# Mutations at the interface between a minibinder and acylphosphatase

The target is acylphosphatase, a small enzyme that hydrolyzes acyl phosphates. The binder's site lies mainly along two of its helical stretches, where nonpolar and charged side chains sit close together.

Target sequence: MSAKALKIVLQGRVQQVGFRYFVYRLASEIGVAGSVMNRNDGSVYIEVEGDSHLVDVFVDHCRKGPPRSQVTDCQLSDAPMQGFVGFTIR

Starting binder sequence: RRARRMQRRFLPYLRKFWRKNAPNSKNAEKVKEFLEFMERISLRLFRMYFGGDFYGGEYGDDDDDEDDEEDEELLEDFKRITERALRRILRQ

The predicted pose of the binder on its target:
Amino acid sequence: MSAKALKIVLQGRVQQVGFRYFVYRLASEIGVAGSVMNRNDGSVYIEVEGDSHLVDVFVDHCRKGPPRSQVTDCQLSDAPMQGFVGFTIR
Amino acid sequence: RRARRMQRRFLPYLRKFWRKNAPNSKNAEKVKEFLEFMERISLRLFRMYFGGDFYGGEYGDDDDDEDDEEDEELLEDFKRITERALRRILRQ
């Protein structure tokens, strides 16, 4: 019934561990849209939108991350729906 | 292989959750839909964690069963993530 959009900032050992590709694959499998990028401060930044429950599952898997990562902080904020088509790596 | 073994361990958990929590819930249909969704994608998600090519290299199926602790941790994480989502549905 409900959709939602989030901005996610992940910190820790999250760059150079395949995190962006993991997020892309995860989003494609769960069925959520948005984008992921590395930021210059060492964080991974994600924008995601989709079914509220699917977004929640997506976030929980992002907190786990791929095998060689270690997520030490996850900041979430609400975002407006942007109408993403698919999920892309920026 | 490894992902299929994990899925076979994960599916009974989903059925147990349904049996214990959902039949008497006003949200039983939504719970059932979500559990069917998790069943459909679970193999692909386990493959993603075990055999995903995150580095473009060979992350082949020569991973063995030597690290059962990692497999147990992943299974428990899947259960925890799924239970959190299901609790949200049950509370609607």

All structures and binding effects described here are computed predictions, not measurements.

The 92-residue binder meets the target mainly through its helices 2 and 3. Each design mutates the best design so far, initially the starting sequence, and is compared with it. Mutated residues always belong to the binder, and their contact partners to the target.

## The two contact helices and their connecting loop

The first design combines Tyr55His in the loop with Ile81Gln and Arg88Tyr in helix 3. Tyr55 has no consistent partner, Ile81 rests against the target's Asp60 and His61, and Arg88 forms a salt bridge with Asp56. Applied to the starting sequence, these mutations strongly disfavor predicted binding. The binder can no longer be placed reliably. Loss of nonpolar packing or of the salt bridge could be responsible.

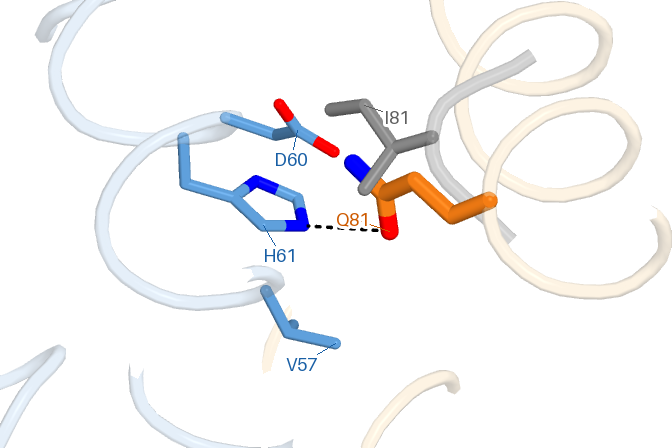
Ile81Gln beside target Val57, Asp60 and His61, with the old side chain in gray, the new one in orange and target residues in blue. Here and below, any dashes link polar atoms that lie close in one sampled model; a bond that most other predictions lack is treated as absent in the text.

Phe78Glu replaces a helix 3 ring that lies against the target's His61. Under this mutation, predicted affinity goes down sharply. Glu78 hydrogen-bonds to His61, and binder Leu45 loses contact with target Glu29. The hydrogen bond probably cannot repay the lost aromatic packing and the cost of partly burying a charge.

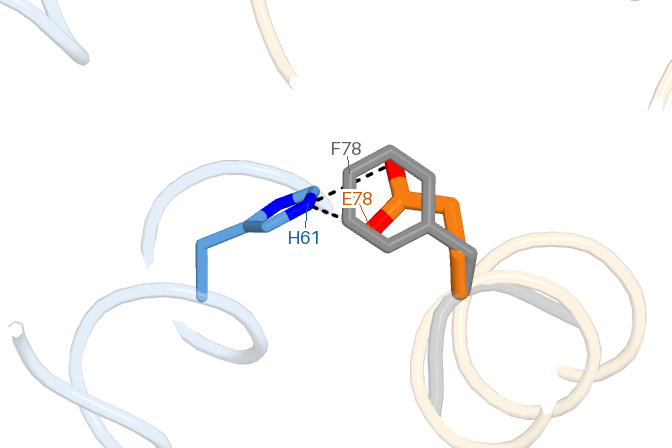
Phe78Glu beside target His61.

The next design joins Phe37Tyr and Tyr49Glu in helix 2 with Tyr59Ile in the loop. Phe37 touches the target's Ile30 and Leu54, while Tyr59 has no regular partner. Tyr49 sits against Phe22, His61 and Lys64 and hydrogen-bonds to His61. With this combination, modelled binding suffers greatly. Tyr37 keeps its packing and adds a hydrogen bond to the Ile30 backbone, Ile59 stays unengaged, and Glu49 only grazes Phe22, Lys64 and Pro67. Losing the ring at 49 is the likeliest cause, though it is not isolated.

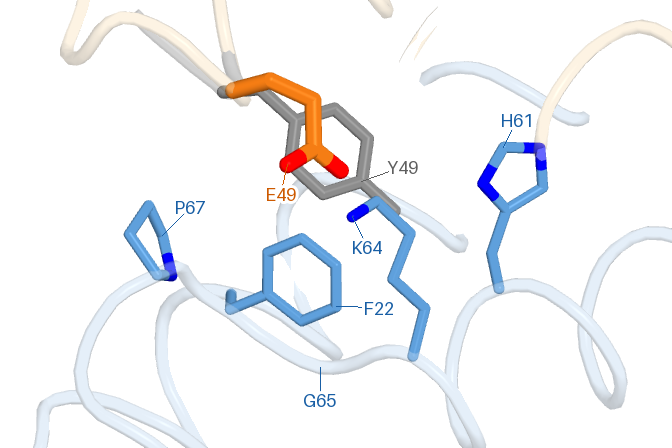
Tyr49Glu among target Phe22, His61, Lys64 and Pro67.

Arg44Ile, Phe54Val and Ile89Glu alter helix 2, the loop and helix 3, respectively. Arg44 forms a salt bridge with the target's Glu29, Phe54 has no stable contact, and Ile89 touches His53. Applied to the best design so far, the set strongly disfavors computed binding. Ile44 still touches Glu29, Val54 reaches Tyr21 and Arg25, and Glu89 adds a hydrogen bond to His53. Binder Leu45 shifts from Glu29 to His61. These contacts do not readily explain so large a loss.

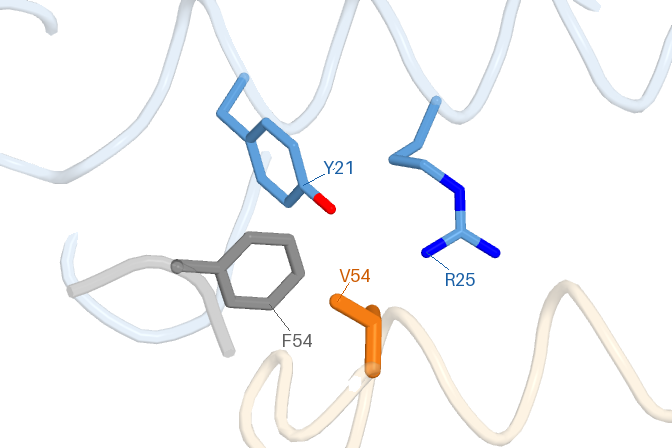
Phe54Val near target Tyr21 and Arg25, with the old binder laid onto the new pose.

## Around the target's Phe22, Glu29 and Lys64

Ile41Val and Met48Gly in helix 2 come with Leu74Phe in helix 3. Ile41 brushes the target's Glu29 and Ile30, Met48 lies across Phe22, Arg25 and Leu26, and Leu74 meets Lys64. Under these mutations, expected affinity falls steeply, and the binder's position becomes uncertain. Glycine removes side-chain packing and tends to destabilize helices, so it is a plausible contributor.

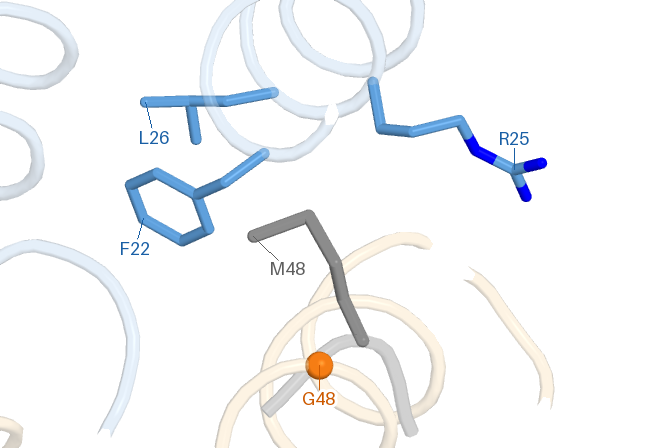
Met48Gly facing target Phe22, Arg25 and Leu26.

Arg44Tyr puts a neutral ring in place of the helix 2 arginine paired with the target's Glu29. Here, predicted binding is essentially unaffected. Tyr44 leans on Glu29 without a salt bridge, and binder Ile41 gains contact with Ile30. The charge pair appears dispensable, but the starting sequence remains the best design so far.

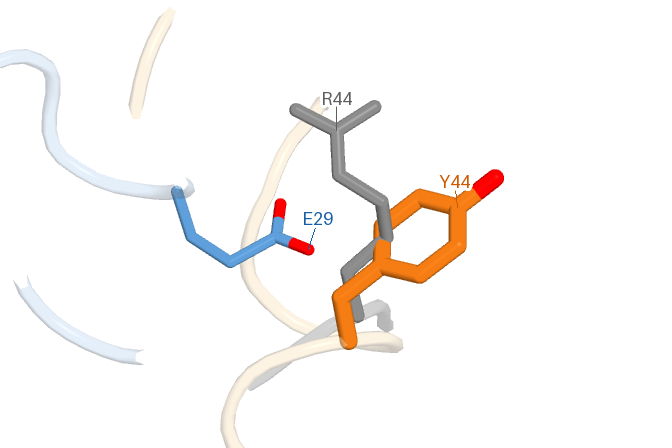
Arg44Tyr beside target Glu29.

Met48Arg, Tyr49Asn and Leu74Val change residues that together cover the target's Phe22, Arg25, Leu26, His61 and Lys64. Applied together, they heavily disfavor modelled binding. No dependable arrangement of the complex emerges. Polar replacements may suit the nonpolar Phe22 and Leu26 poorly, and Arg48 could repel the target's Arg25.

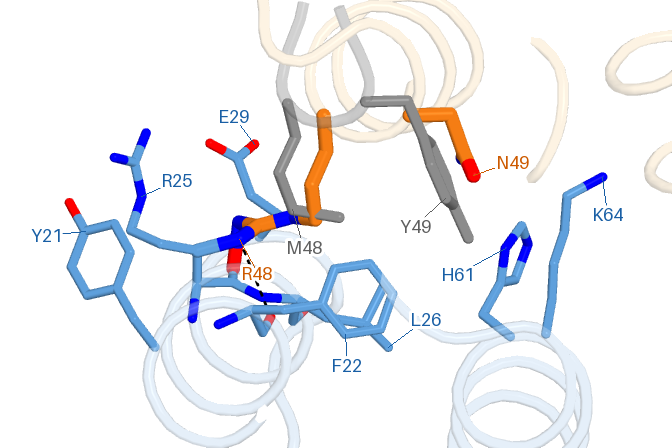
Met48Arg and Tyr49Asn near target Phe22, Arg25, Leu26, His61 and Lys64.

Met48Glu and Leu74Asp put acids at the positions touching the target's Phe22 patch and Lys64, while Arg88Tyr replaces the partner of Asp56. Under this set, computed affinity drops far. The binder's placement is again unresolved. Although the acids could in principle pair with target Arg25 and Lys64, nonpolar contact with those side chains may matter more.

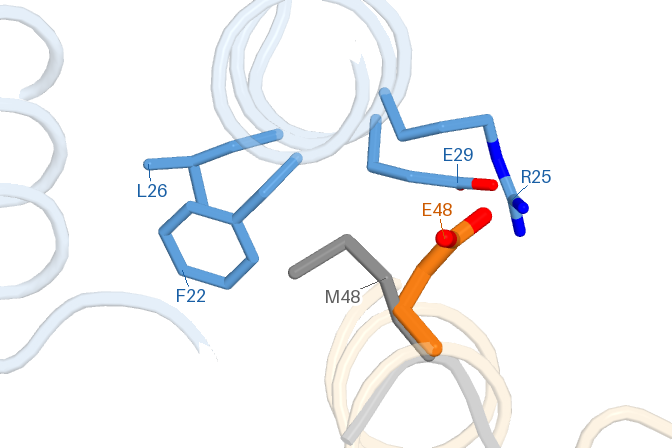
Met48Glu near target Phe22, Arg25, Leu26 and Glu29, with the variant laid onto the earlier design's pose.

## The loop and the face of helix 3

Phe54Tyr adds a hydroxyl to a loop residue with no persistent target contact. With this mutation, predicted binding improves. Tyr54 settles against the target's Tyr21, while binder Arg84 loses its packing against Asp60 but keeps the salt bridge. The more polar ring may suit a partly exposed position next to Tyr21. Reaching that residue is no guarantee, since Val54 also does so in an unfavorable combination. Phe54Tyr is carried forward.

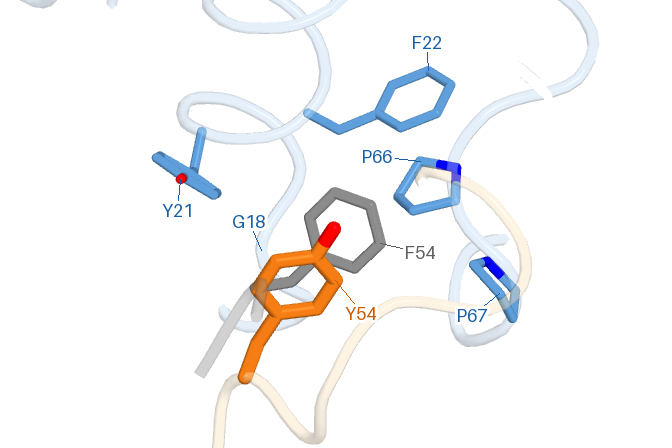
Phe54Tyr near target Tyr21, Phe22, Pro66 and Pro67.

Arg44Val in helix 2 accompanies Asp77Arg and Ile81Val in helix 3. Arg44 and Asp77 form salt bridges with the target's Glu29 and Lys64, respectively, and Ile81 now touches Val57, Asp60 and His61. Applied to the best design so far, these mutations strongly disfavor expected binding. Both bridges disappear, although Arg77 hydrogen-bonds to the Asp60 backbone. Val81 no longer reaches His61, and binder Leu74 and Gln92 lose their contacts. Repulsion from Lys64 and reduced packing may both contribute.

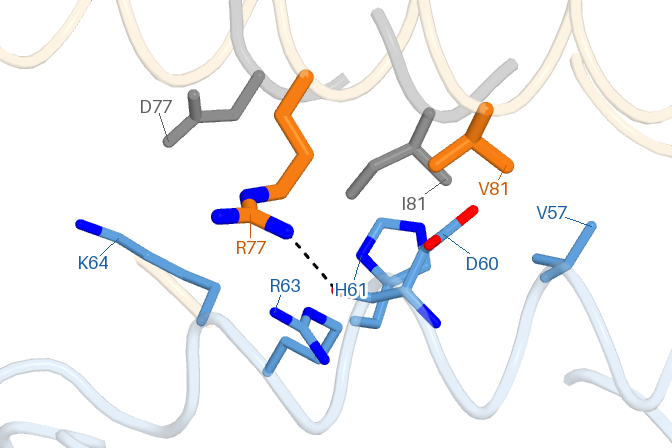
Ile81Val and Asp77Arg facing target Val57, Asp60, His61 and Lys64.

Ile81Arg changes only the isoleucine lying against the target's Val57, Asp60 and His61. Under this mutation, modelled affinity goes down sharply. Arg81 touches Asp60 and hydrogen-bonds to its backbone but leaves Val57 and His61, and binder Tyr54 parts from Tyr21. The position seems to need a compact nonpolar side chain despite the nearby acid.

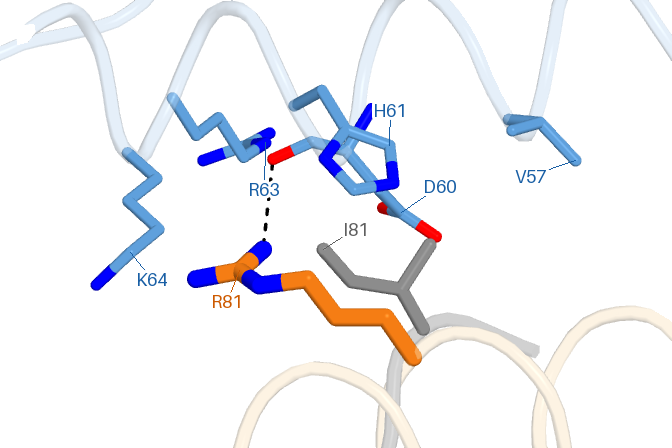
Ile81Arg near target Val57, Asp60, His61, Arg63 and Lys64.

## Along helix 2 and its neighbors

Phe37His alters the ring touching the target's Ile30 and Leu54, while Tyr55Phe and Glu58Tyr alter loop residues without regular partners. For this set, computed binding is about the same, and it is not kept. His37 retains Leu54 and hydrogen-bonds to the Ile30 backbone, binder Ile41 gains contact with Glu29, and both loop positions stay unengaged. The hydrogen bond may offset the lost packing against Ile30.

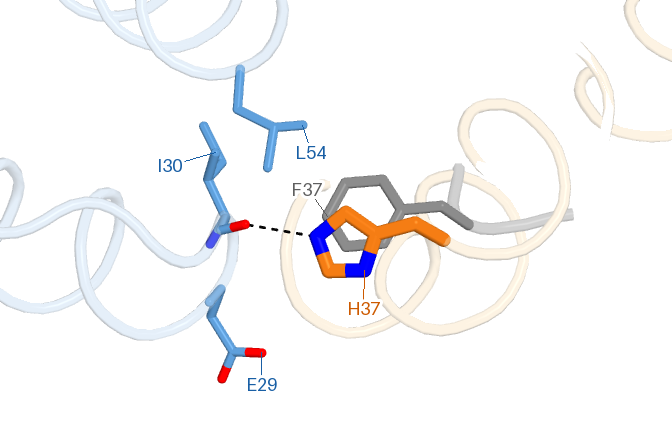
Phe37His beside target Glu29, Ile30 and Leu54.

Phe34Ile replaces the helix 2 ring resting on the target's Val57. Applied alone, it disfavors predicted binding. Ile34 only skims His53 and Leu54. Binder Lys30 and Met38 pick up His53 and Val57, respectively, while Ile81 loses Val57. The shorter, branched side chain probably fills the space less well.

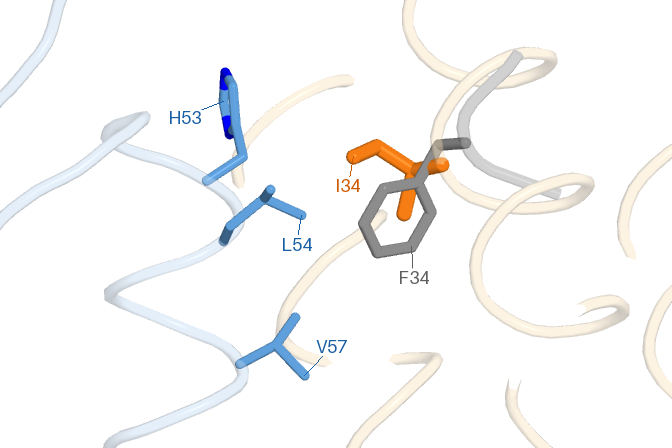
Phe34Ile near target His53, Leu54 and Val57.

Phe34Tyr changes the same Val57 contact, while Asp77Glu and Arg84Ala change the helix 3 residues bridging to the target's Lys64 and Asp60. Under these mutations, expected affinity goes down. Tyr34 keeps Val57, Glu77 touches Lys64 without a salt bridge, and Ala84 scarcely reaches Asp60. Binder Arg88 gains a bridge to Asp60, but Leu74 loses Lys64 and Ile81 loses Val57. A looser helix 3 fit is a possible cause, though no single mutation can be blamed.

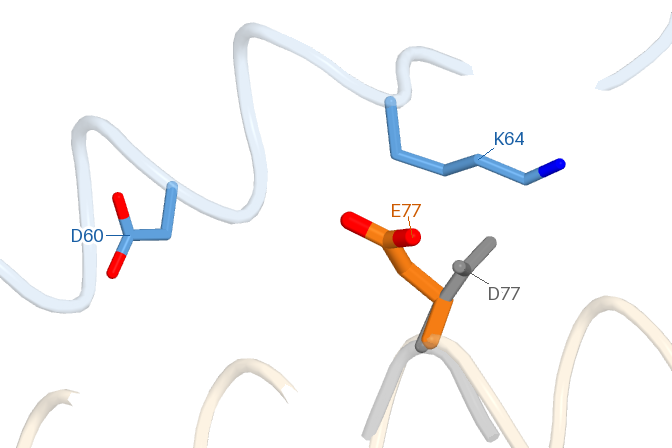
Asp77Glu near target Asp60 and Lys64.

Arg44Ala trims the partner of the target's Glu29 to a methyl group. In this case, modelled binding is largely unaffected, and the mutation is not kept. Ala44 still touches Glu29. As with tyrosine, the result suggests that this salt bridge adds little, perhaps because water competes for both charges.

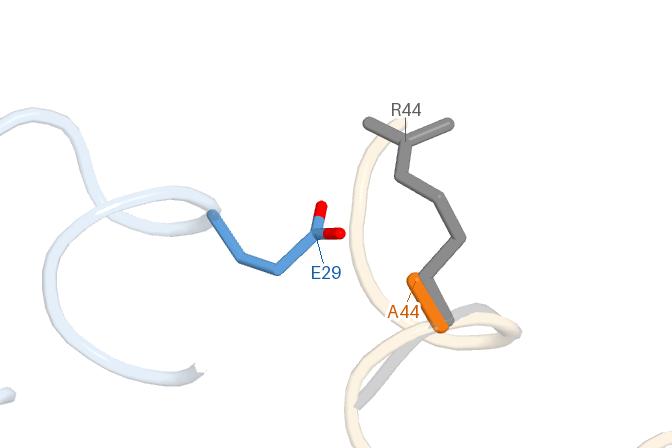
Arg44Ala beside target Glu29.

Met48Tyr, Tyr49Leu and Leu74Tyr rearrange the rings and aliphatic chains covering the target's Phe22, Arg25, Leu26, His61 and Lys64. Applied to the best design so far, they greatly disfavor computed binding. The complex is too uncertain for contacts to be assigned. All the replacements are largely nonpolar, so shape probably matters here as well as hydrophobicity.

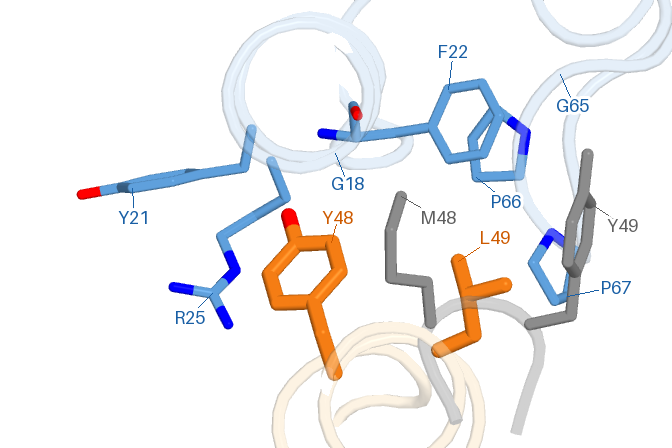
Tyr49Leu and Met48Tyr near target Tyr21, Phe22, Arg25 and Pro67.

Lys30Glu and Phe37His in helix 2 are combined with Arg88Lys in helix 3. Binder Lys30 has no lasting contact, Phe37 touches target Ile30 and Leu54, and Arg88 pairs with Asp56. With this set, predicted binding improves. Glu30 lightly brushes the target's Met1 and His53, His37 keeps Leu54 and bonds to the Ile30 backbone, and Lys88 preserves the salt bridge. Binder Ile41 gains Glu29. Because His37 makes the same contacts in an earlier, neutral combination, the source of the gain is unclear. All three mutations are carried forward.

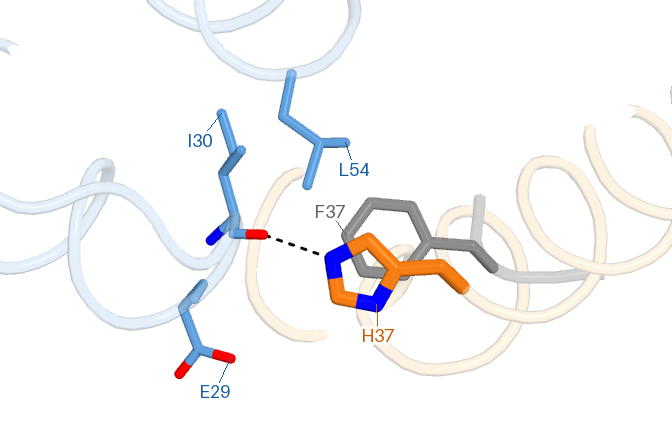
Phe37His with target Glu29, Ile30 and Leu54.

His37Tyr, Met48Val and Tyr49Phe all lie in helix 2. His37 meets the target's Ile30 and Leu54, Met48 covers the Phe22 patch, and Tyr49 touches Phe22 and Lys64 while hydrogen-bonding to His61. Under these mutations, expected affinity holds roughly steady, and they are not kept. Tyr37 retains the backbone bond, Val48 keeps methionine's partners, and Phe49 meets Phe22, Leu26 and His61 without hydrogen bonding. Binder Phe34 and Ile41 lose contacts, while Leu45 gains Ile30. The ring at 49 seems more important than its hydroxyl, although the mutations may compensate for one another.

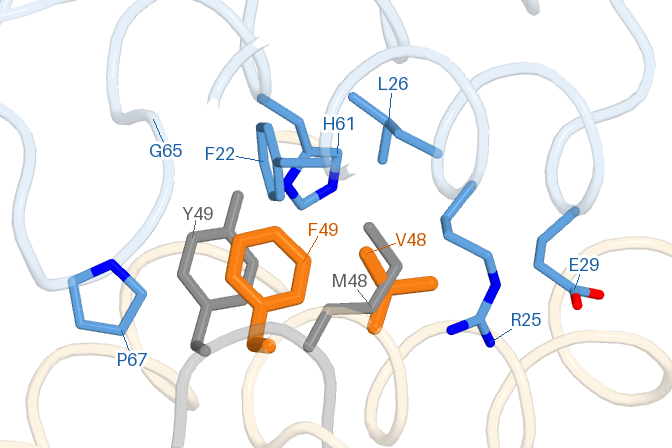
Tyr49Phe and Met48Val among target Phe22, Arg25, Leu26 and His61.

## The acidic stretch of the loop

Asp64Ser removes a charge from a binder loop position with no sustained target contact. Applied to the best design so far, it is predicted to be about binding-neutral and is not kept. Ser64 also finds no partner, which probably explains the lack of effect.

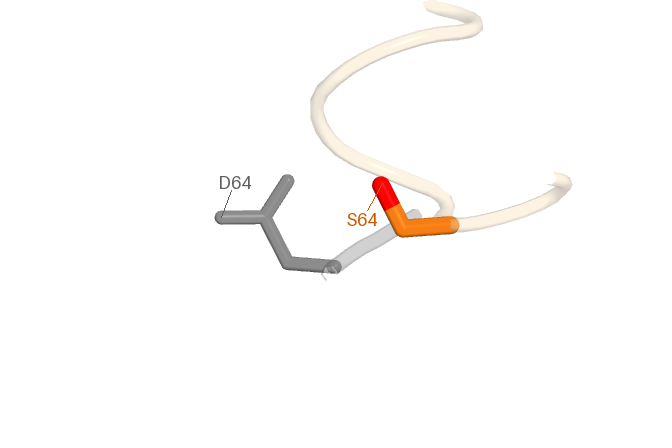
Asp64Ser in the binder, with no target residue close enough to be drawn.

## The whole interface

The best design overall carries Lys30Glu, Phe37His, Phe54Tyr and Arg88Lys. Its predicted binding is far better than that of the starting sequence, and its interface is modelled with confidence.

Final binder sequence: RRARRMQRRFLPYLRKFWRKNAPNSKNAEEVKEFLEHMERISLRLFRMYFGGDYYGGEYGDDDDDEDDEEDEELLEDFKRITERALRKILRQ

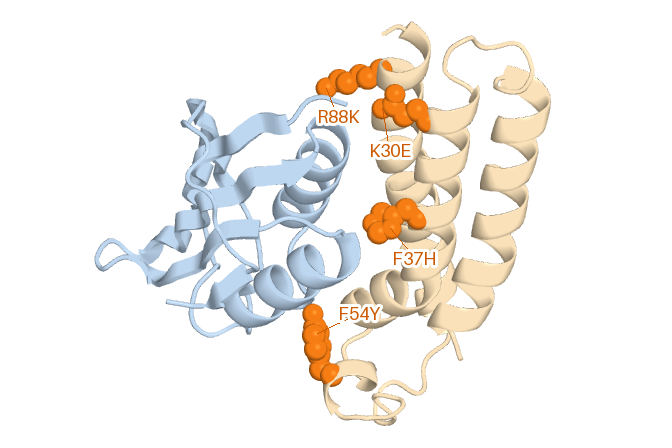
The final complex, with the target in pale blue, the binder in pale orange and side chains that differ from the start as orange spheres.

The predictions favor a binder with a closely fitted nonpolar center. Single mutations support Phe78 against the target's His61, Ile81 against Val57, Asp60 and His61, and Phe34 against Leu54 and Val57. Combined mutations suggest, less firmly, an aromatic ring at 49 and methionine or valine at 48 over the target's Phe22 patch. Leu74 is prudent to retain, although it never changes independently of Met48.

Around this center, the predictions favor tyrosine at 54 beside the target's Tyr21, and the combination of Glu30, His37 and Lys88. They are also consistent with keeping the salt bridges from binder Asp77, Arg84 and Lys88 to target Lys64, Asp60 and Asp56, respectively. Binder position 44 accepts alanine or tyrosine, and position 64 accepts serine.

The changes to avoid are charged replacements at 78 or 81, a smaller branched residue at 34, and probably glycine, charge or a bulky ring at 48 and loss of the ring at 49. At the center of this site, a new hydrogen bond is not predicted to make up for lost nonpolar packing.